# Antibody Fv design against the FAD assembly factor SdhE

The starting antibody Fv covered a mostly helical surface of SdhE, an FAD assembly factor from Pseudomonadota. The patch took in the target's N-terminal tail, a helix bearing a tryptophan among arginines, the loop after it, and part of a second helix.

Target sequence: MSINRGRVRWQCRRALLELDLVFMRFLERHFDRLTDDQLADLDDLLRCDDYDLWAFVNGSKACEVDRWKEMVGLLRQR

Starting design: VH: QVQLQESGPGLVKPSQTLSLTCSFSGFSLSSPRFGAGWIRQPSGKGLEWLAHIYSMDFKEYNPSLKSRLTISKDTSKNQVSLKITSVTAADTAVYFCARMITPKAVMDSWGQGTLVTVSS VL: DIQMTQSTSSLSASVGDRVTITCRASQSIYGYLNWYQQKPGKAVKLLIYWASKLQSGVPSRFSGSGSGTDYTLTISSLQQEDFATYFCQQDFSTSDTFGQGTKLEIK

In silico complex, binder last:
């Protein structure tokens, strides 16, 4: 059973503006090449509050959840 | 305050197209974070999901009904519409619209519903 | 389609009781499980999303738990306004499905 890619793509749209801009770049550059396993990790990461997720992405908080680390890495890329 | 209002014909004859409109207030459908869904409930029965529409014109349909369903969004009127073609008595139900919002992606606010009866 | 089964269709209880309603999925749904409350002629109300997250404005006596295929909704101390029909729903797949509902009635 594969995760709904369209829903996950939509869940990347966020209320915190700086975070939404990061996700828009991520959607353009990385999203379509994600495997189903990577998509599952992203989907789990997307359940975070905007402020927690922004802290991972801007580097002010280390991501300690192993399954999230790859996606956080991709979100940090320009 | 978020409000959703379904509007429909009340009575539709078999073989015709059923058209429903959901009007939203308290938020804008032009925002990328908002989506909508349609759900129906025949009298005394459970809930049946019909369709979702998202901010990027991504749409999903109940696969058992997909050939008969069309969902659309009019952001200038802040409305979402659903059409069901070739209706039968099996389409008699209360029809609900609902709002969805990121990141929950769940139907977190529903209208009160509108009854549609399909009868000769 | 992923089938959602609520094995109890009707349940009688008194105000103050602790009530548990169960929901089983035909396959793993990874916590993509939502709970709704419906009263006749009223808009359906979201209670719990992502299996255990309480929706804003919902009283804390409601809680959800579960993983894999087995999920529960708990009402810790039943209030008069809680007599309603409760539906579980999965949104893991591209086709949302609902359980048949559990009607909670006054004893």
């Amino acid at each position: 059973m594969s995760i709904n890619r369209g829903r996950v793509r939509w869940q990347c749209r966020r209320a915190l503006l700086e975070l939404d801009l990061v996700f828009m770049r991520f959607l353009e550059r990385h999203f379509d090449r994600l495997t189903d396993d990577q998509l599952a990790d992203l989907d789990d990461l997307l359940r975070c509050d905007d402020y927690d997720l922004w802290a991972f992405v801007n580097g002010s908080k280390a991501c300690e959840v192993d399954r999230w680390k790859e996606m956080v890495g991709l979100l940090r890329q320009r | 305050q978020v409000q959703l209002q379904e509007s429909g014909p009340g009575l539709v004859k078999p073989s015709q197209t059923l058209s429903l409109t959901c009007s939203f207030s308290g938020f804008s459908l032009s925002s990328p974070r908002f989506g909508a869904g349609w759900i129906r409930q025949p009298s005394g029965k459970g809930l049946e999901w019909l369709a979702h529409i998202y901010s990027m014109d991504f749409k999903e349909y109940n696969p058992s009904l997909k050939s008969r369903l069309t969902i659309s969004k009019d952001t200038s009127k802040n409305q979402v519409s659903l059409k069901i073609t070739s209706v039968t008595a099996a389409d008699t139900a209360v029809y609900f619209c609902a709002r969805m919002i990121t990141p929950k992606a769940v139907m977190d606010s529903w209208g009160q519903g509108t009854l549609v009866t399909v009868s000769s | 389609d992923i089938q959602m089964t609520q094995s109890t269709s009707s349940l009688s209880a008194s105000v103050g009781d602790r009530v548990t309603i169960t929901c089983r999925a035909s396959q793993s749904i990874y916590g993509y499980l939502n709970w709704y409350q419906q009263k006749p002629g009223k808009a359906v109300k979201l209670l719990i999303y992502w299996a255990s997250k309480l929706q804003s404005g919902v009283p804390s006596r409601f809680s959800g738990s579960g993983s894999g295929t087995d999920y529960t909704l708990t009402i810790s101390s039943l209030q008069q306004e809680d007599f309603a029909t409760y539906f579980c729903q999965q949104d893991f797949s591209t086709s949302d499905t609902f359980g048949q509902g559990t009607k909670l009635e006054i004893k």

All structures here were computed rather than measured, so every effect on binding is a prediction. Binder residues are labelled heavy or light and numbered sequentially along each chain, not by an antibody numbering scheme.

## Step 1: heavy isoleucine 101 to threonine

Changing heavy isoleucine 101 to threonine, in CDR-H3, left expected binding about the same. Either side chain only grazed target Trp10. Heavy Phe58 gained contact with target Arg7, while heavy Ser55 lost its hydrogen bond to target Trp10 and heavy Met56 left target Arg9 and Trp10. The starting design remained the current lead.

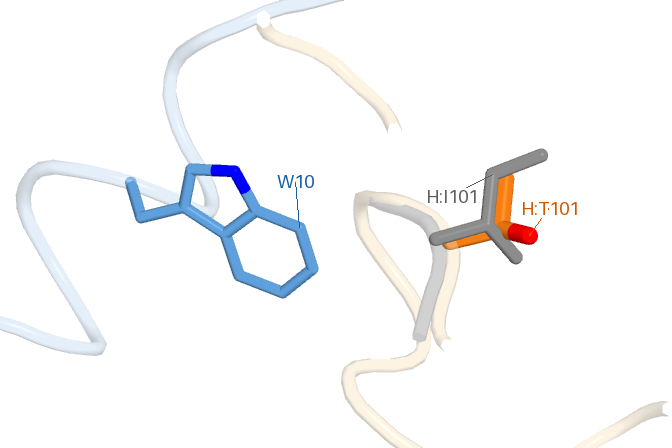
Heavy isoleucine 101 to threonine beside target Trp10, with the old side chain gray, the new one orange and the target blue. Here and below, any dashes link polar atoms that lie close in one sampled model; the text goes by what most predictions agree on, which may be fewer bonds.

## Step 2: heavy threonine 102 to glutamate

With heavy threonine 102 mutated to glutamate, the design was expected to be a far weaker binder. This CDR-H3 threonine had rested against target Trp10, Gln11 and Arg13 and hydrogen-bonded to the Arg13 backbone. The variant could not be placed reliably, so its contacts were unknown. Despite the nearby target arginines, a carboxylate may suit this spot poorly because it cannot donate a hydrogen bond to a backbone carbonyl. The mutation was dropped.

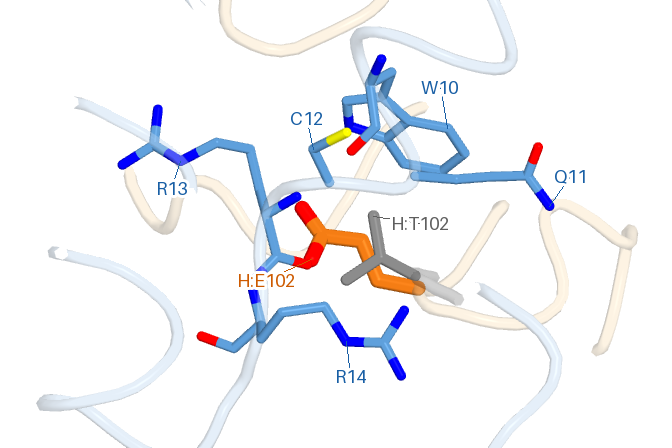
Heavy threonine 102 to glutamate, overlaid on the earlier pose, with target Trp10, Gln11, Cys12, Arg13 and Arg14.

## Step 3: heavy glycine 35 to phenylalanine

Heavy glycine 35 to phenylalanine, in CDR-H1, was expected to make a much weaker binder. The glycine had lain just within reach of target Trp10, and the variant gave no dependable model of the complex. There was probably too little room for a ring, and glycine was kept.

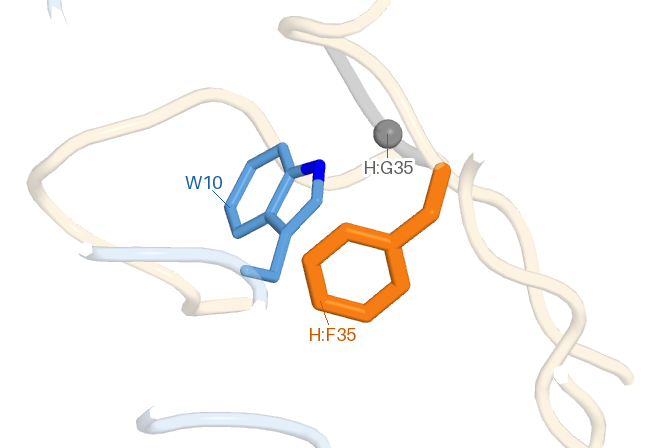
Heavy glycine 35 to phenylalanine near target Trp10.

## Step 4: heavy phenylalanine 58 to methionine, heavy threonine 102 to arginine, light phenylalanine 92 to tryptophan

This step combined heavy phenylalanine 58 to methionine, heavy threonine 102 to arginine and light phenylalanine 92 to tryptophan. The result was expected to be a stronger binder and became the current lead.

In CDR-H2, heavy Met58 lay against target Trp10, whereas the phenylalanine had met target Gly6. Heavy Arg102 kept the threonine's contacts and added a hydrogen bond to the target Trp10 backbone. In CDR-L3, light Phe92 had touched target Met1 and Ile3. The tryptophan spread over target Ser2, Ile3, Asp36 and Ala40, hydrogen-bonded to the Met1 backbone, and paired its own backbone with that of Asn4.

Among other shifts, light Gln27 bonded to the target Met1 backbone, and heavy CDR-H1 lost its packing against target Arg13, Arg14 and Ala15. A fuller grip on the tail may have helped, but this step could not apportion credit among the mutations.

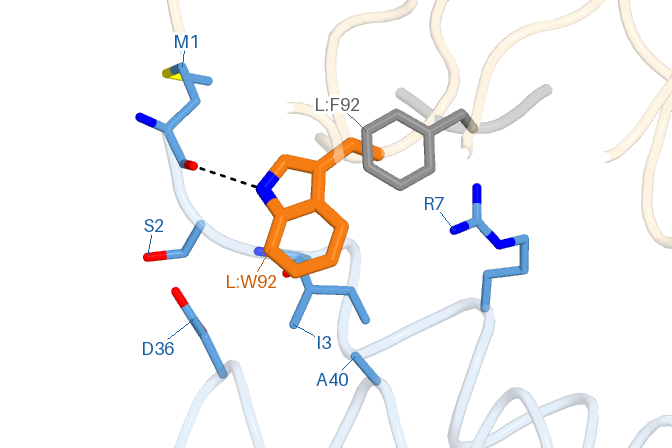
Light phenylalanine 92 to tryptophan among target Met1, Ser2, Ile3, Arg7, Asp36 and Ala40.

## Step 5: heavy alanine 105 to proline

Mutating heavy alanine 105 to proline gave a design expected to be a weaker binder than the current lead. The alanine touched only target Arg7, while proline also reached Trp10 and Gln11. These added contacts did not explain the loss, though proline may have strained the CDR-H3 backbone. Alanine stayed.

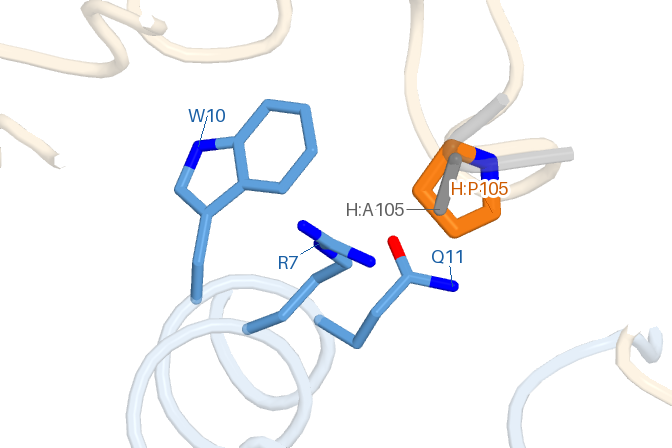
Heavy alanine 105 to proline with target Arg7, Trp10 and Gln11.

## Step 6: heavy serine 55 to glutamate, heavy glutamate 60 to histidine, light tryptophan 92 to valine

Together, heavy serine 55 to glutamate, heavy glutamate 60 to histidine and light tryptophan 92 to valine were expected to yield a far weaker binder. The CDR-H2 contacts changed little: heavy Glu55 still brushed target Trp10, and heavy His60 still hydrogen-bonded to target Asn4.

Light Val92 kept only the backbone pairing with target Asn4, and light Gln27 and Ser93 let go of target Met1. Loosening of the tail was a plausible cause, although the altered heavy-chain charges could also have mattered. None of these mutations was carried forward.

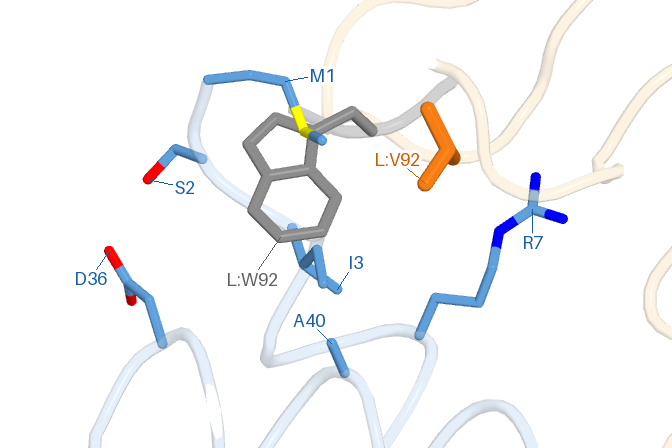
Light tryptophan 92 to valine among target Met1, Ser2, Ile3, Arg7, Asp36 and Ala40.

## Step 7: light tryptophan 50 to methionine

The variant with light tryptophan 50 changed to methionine, in CDR-L2, was expected to be a stronger binder and took over as the current lead. Both side chains leaned on target Arg47. With methionine, the heavy Lys104 backbone also hydrogen-bonded to that arginine, and heavy Ala105 reached target Gln11. The slimmer, flexible side chain perhaps let the arginine settle against CDR-H3.

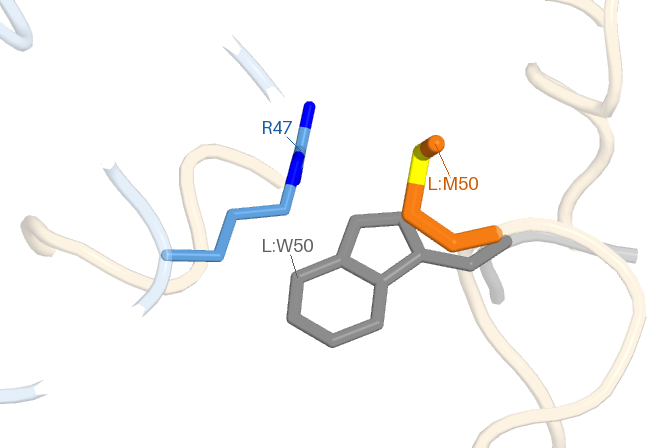
Light tryptophan 50 to methionine beside target Arg47.

## Step 8: light tyrosine 32 to leucine

Light tyrosine 32 to leucine, in CDR-L1, produced what was expected to be a much weaker binder. The tyrosine had both pressed against target Asp43 and hydrogen-bonded to it. The variant's placement was too uncertain to read, but leucine has no hydroxyl to offer a carboxylate, which may account for the loss. Tyrosine was retained.

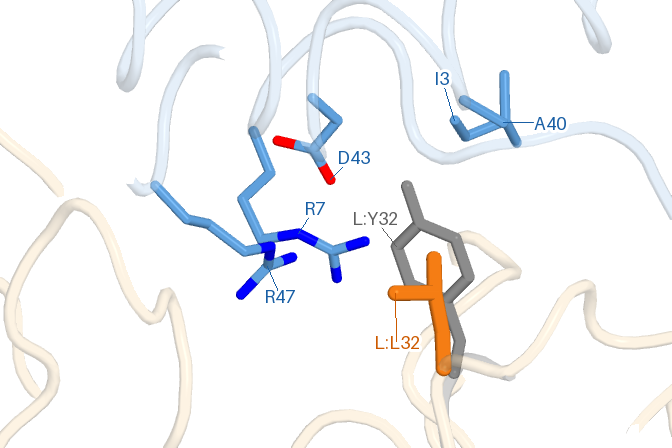
Light tyrosine 32 to leucine, overlaid on the earlier pose, with target Ile3, Arg7, Ala40, Asp43 and Arg47.

## Step 9: heavy tyrosine 54 to methionine

After the mutation of heavy tyrosine 54 to methionine, a far weaker binder was expected. The CDR-H2 tyrosine had spanned target Arg7 and Trp10, while methionine met only Trp10. New contacts from heavy Ser55 and Met100 to that tryptophan evidently did not compensate. A broad aromatic ring may fit better against the flat groups of arginine and tryptophan. The current lead was unchanged.

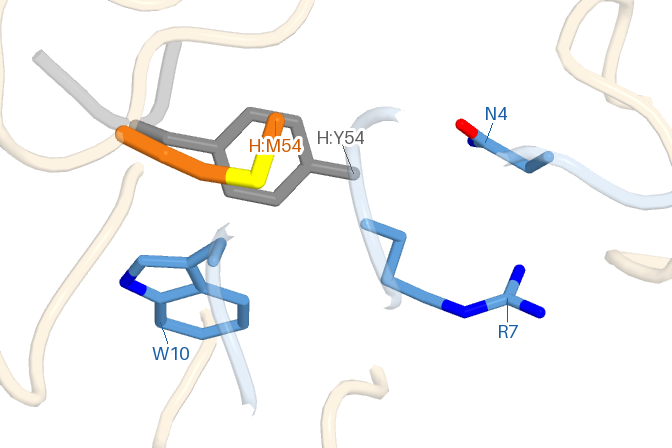
Heavy tyrosine 54 to methionine with target Asn4, Arg7 and Trp10.

## Step 10: heavy arginine 102 to glutamine

Heavy arginine 102 to glutamine was expected to give a stronger binder, and this variant became the current lead. Glutamine preserved the hydrogen bonds to the target Trp10 and Arg13 backbones and still lay against Trp10. It traded packing against target Gln11 and Arg13 for a hydrogen bond to Gln11.

Heavy Arg33, Met58 and Met100 gained contact with target Ala15, Arg9 and Trp10, respectively, while light Thr94 left target Asn4. A neutral amide probably supplied the hydrogen bonds without bringing positive charge to an arginine-rich surface.

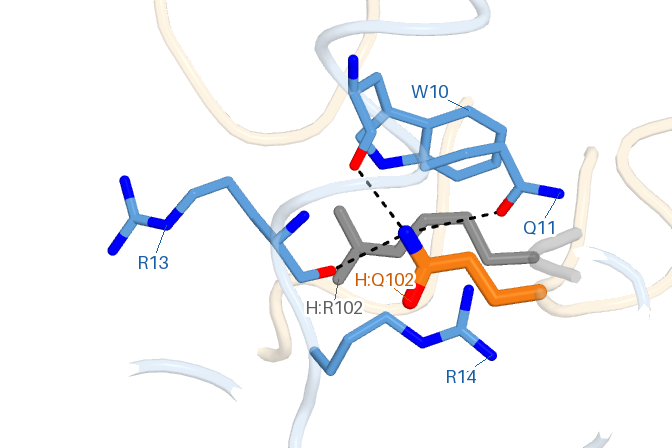
Heavy arginine 102 to glutamine with target Trp10, Gln11, Arg13 and Arg14.

## Step 11: light tryptophan 92 to serine

Changing light tryptophan 92 to serine led to a design expected to be a weaker binder. Serine held the backbone pairing with target Asn4 but lost the bond to Met1 and the packing against Ser2, Ile3 and Ala40. Light Tyr30, Ser93 and Thr94 picked up contacts with the tail, apparently without making up the difference. This lone mutation suggested that the large indole itself contributed, and tryptophan was kept.

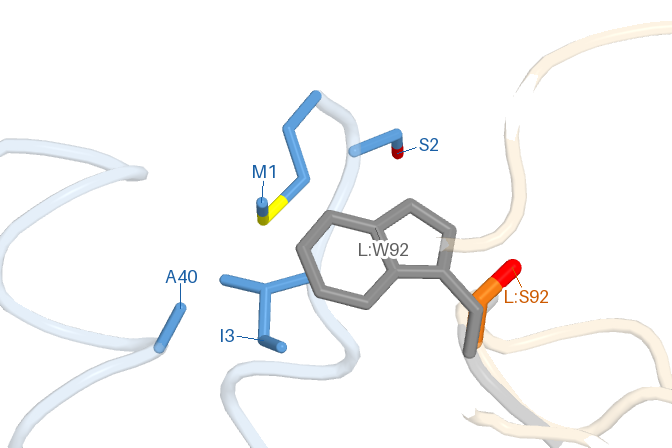
Light tryptophan 92 to serine with target Met1, Ser2, Ile3 and Ala40.

## Step 12: heavy glutamine 102 to proline

With heavy glutamine 102 changed to proline, the Fv was expected to be a far weaker binder. No trustworthy arrangement of the complex emerged. Proline cannot reproduce the glutamine's hydrogen bonds to target Trp10, Gln11 and Arg13, and next to heavy Pro103 it may also have distorted the loop. It was set aside.

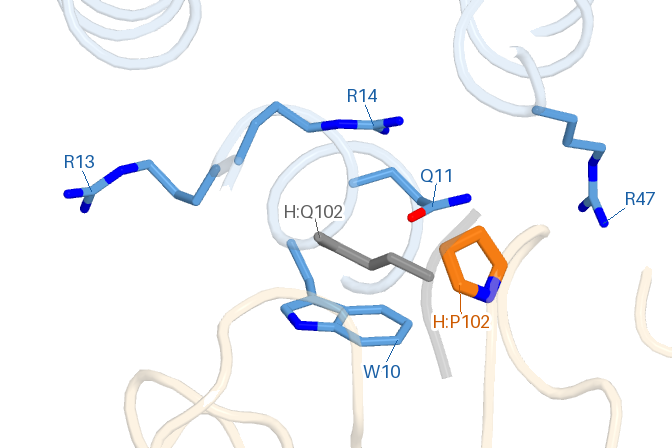
Heavy glutamine 102 to proline, overlaid on the earlier pose, with target Trp10, Gln11, Arg13, Arg14 and Arg47.

## Step 13: heavy proline 32 to threonine

Heavy proline 32 to threonine, in CDR-H1, was expected to make a binder of similar strength. Both residues hydrogen-bonded to target Trp10 through their own backbone, which likely explains why the swap mattered little. The current lead kept its proline.

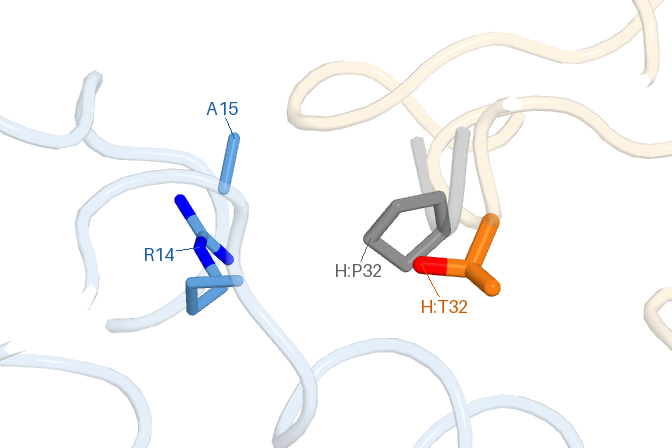
Heavy proline 32 to threonine near target Arg14 and Ala15.

## Step 14: heavy glutamine 102 to glycine

The design carrying heavy glutamine 102 to glycine was expected to be a much weaker binder. Glycine only skimmed target Trp10 and Gln11 and made none of the glutamine's hydrogen bonds. Target Arg7 gained a salt bridge to heavy Glu60 and a hydrogen bond in place of packing with heavy Tyr54, but these seemingly could not replace the missing side chain. Glutamine stayed.

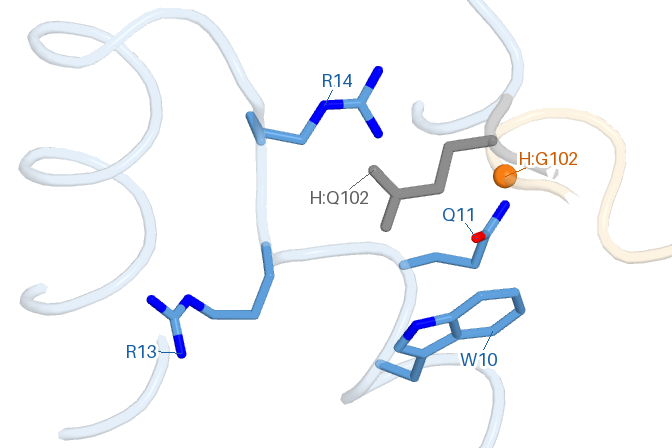
Heavy glutamine 102 to glycine with target Trp10, Gln11, Arg13 and Arg14.

## Step 15: heavy methionine 58 to isoleucine, light tyrosine 32 to glutamine, light aspartate 91 to lysine

Heavy methionine 58 to isoleucine, light tyrosine 32 to glutamine and light aspartate 91 to lysine were jointly expected to give a far weaker binder. Heavy Ile58 kept contact with target Arg9 and Trp10 and added Gly6. Light Gln32 hydrogen-bonded to target Arg7, Asp43 and Arg47 but lacked the tyrosine's packing. Light Lys91 retained its backbone bond to target Arg7 while turning a negative charge near that arginine positive.

The lost ring or the reversed charge could have been responsible, but their effects were not separated. The combination was discarded.

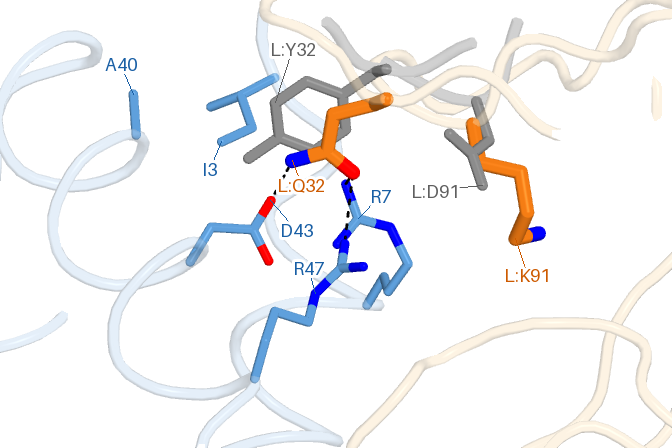
Light tyrosine 32 to glutamine and light aspartate 91 to lysine with target Ile3, Arg7, Ala40, Asp43 and Arg47.

## The final design

The best design came from step 10 and was expected to be a far stronger binder than the start. Its net mutations were heavy phenylalanine 58 to methionine, heavy threonine 102 to glutamine, light tryptophan 50 to methionine and light phenylalanine 92 to tryptophan.

Final design: VH: QVQLQESGPGLVKPSQTLSLTCSFSGFSLSSPRFGAGWIRQPSGKGLEWLAHIYSMDMKEYNPSLKSRLTISKDTSKNQVSLKITSVTAADTAVYFCARMIQPKAVMDSWGQGTLVTVSS VL: DIQMTQSTSSLSASVGDRVTITCRASQSIYGYLNWYQQKPGKAVKLLIYMASKLQSGVPSRFSGSGSGTDYTLTISSLQQEDFATYFCQQDWSTSDTFGQGTKLEIK

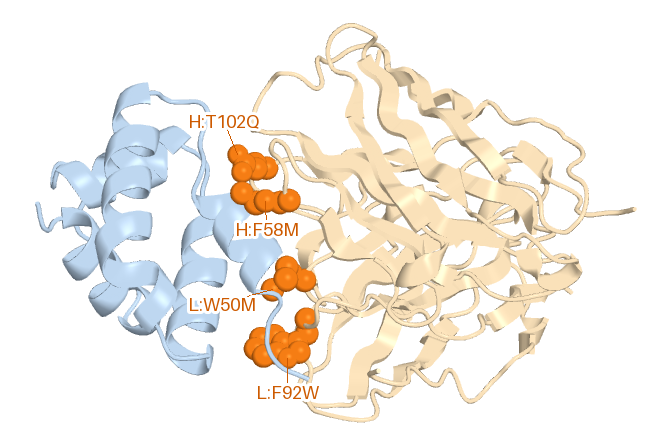
The whole final complex, with the target pale blue, the binder pale orange and side chains that differ from the start as orange spheres.

## What SdhE wants from a binder

The predictions favored a neutral hydrogen-bond donor at heavy 102, with glutamine the best of those tried for engaging target Trp10, Gln11 and Arg13. They also favored aromatic side chains across the patch: heavy Tyr54 against target Arg7 and Trp10, light Tyr32 at target Asp43, and light Trp92 along the target's tail. Beside target Arg47, flexible methionine was preferred to tryptophan at light 50. Heavy Met58 covered target Arg9 and Trp10, though its contribution was never isolated.

The predictions disfavored glutamate, proline or glycine at heavy 102, a bulky ring at heavy 35, proline at heavy 105, and non-aromatic replacements at heavy 54, light 32 and light 92. Threonine was tolerated at heavy 32 and heavy 101, where the side chains had little contact with the target.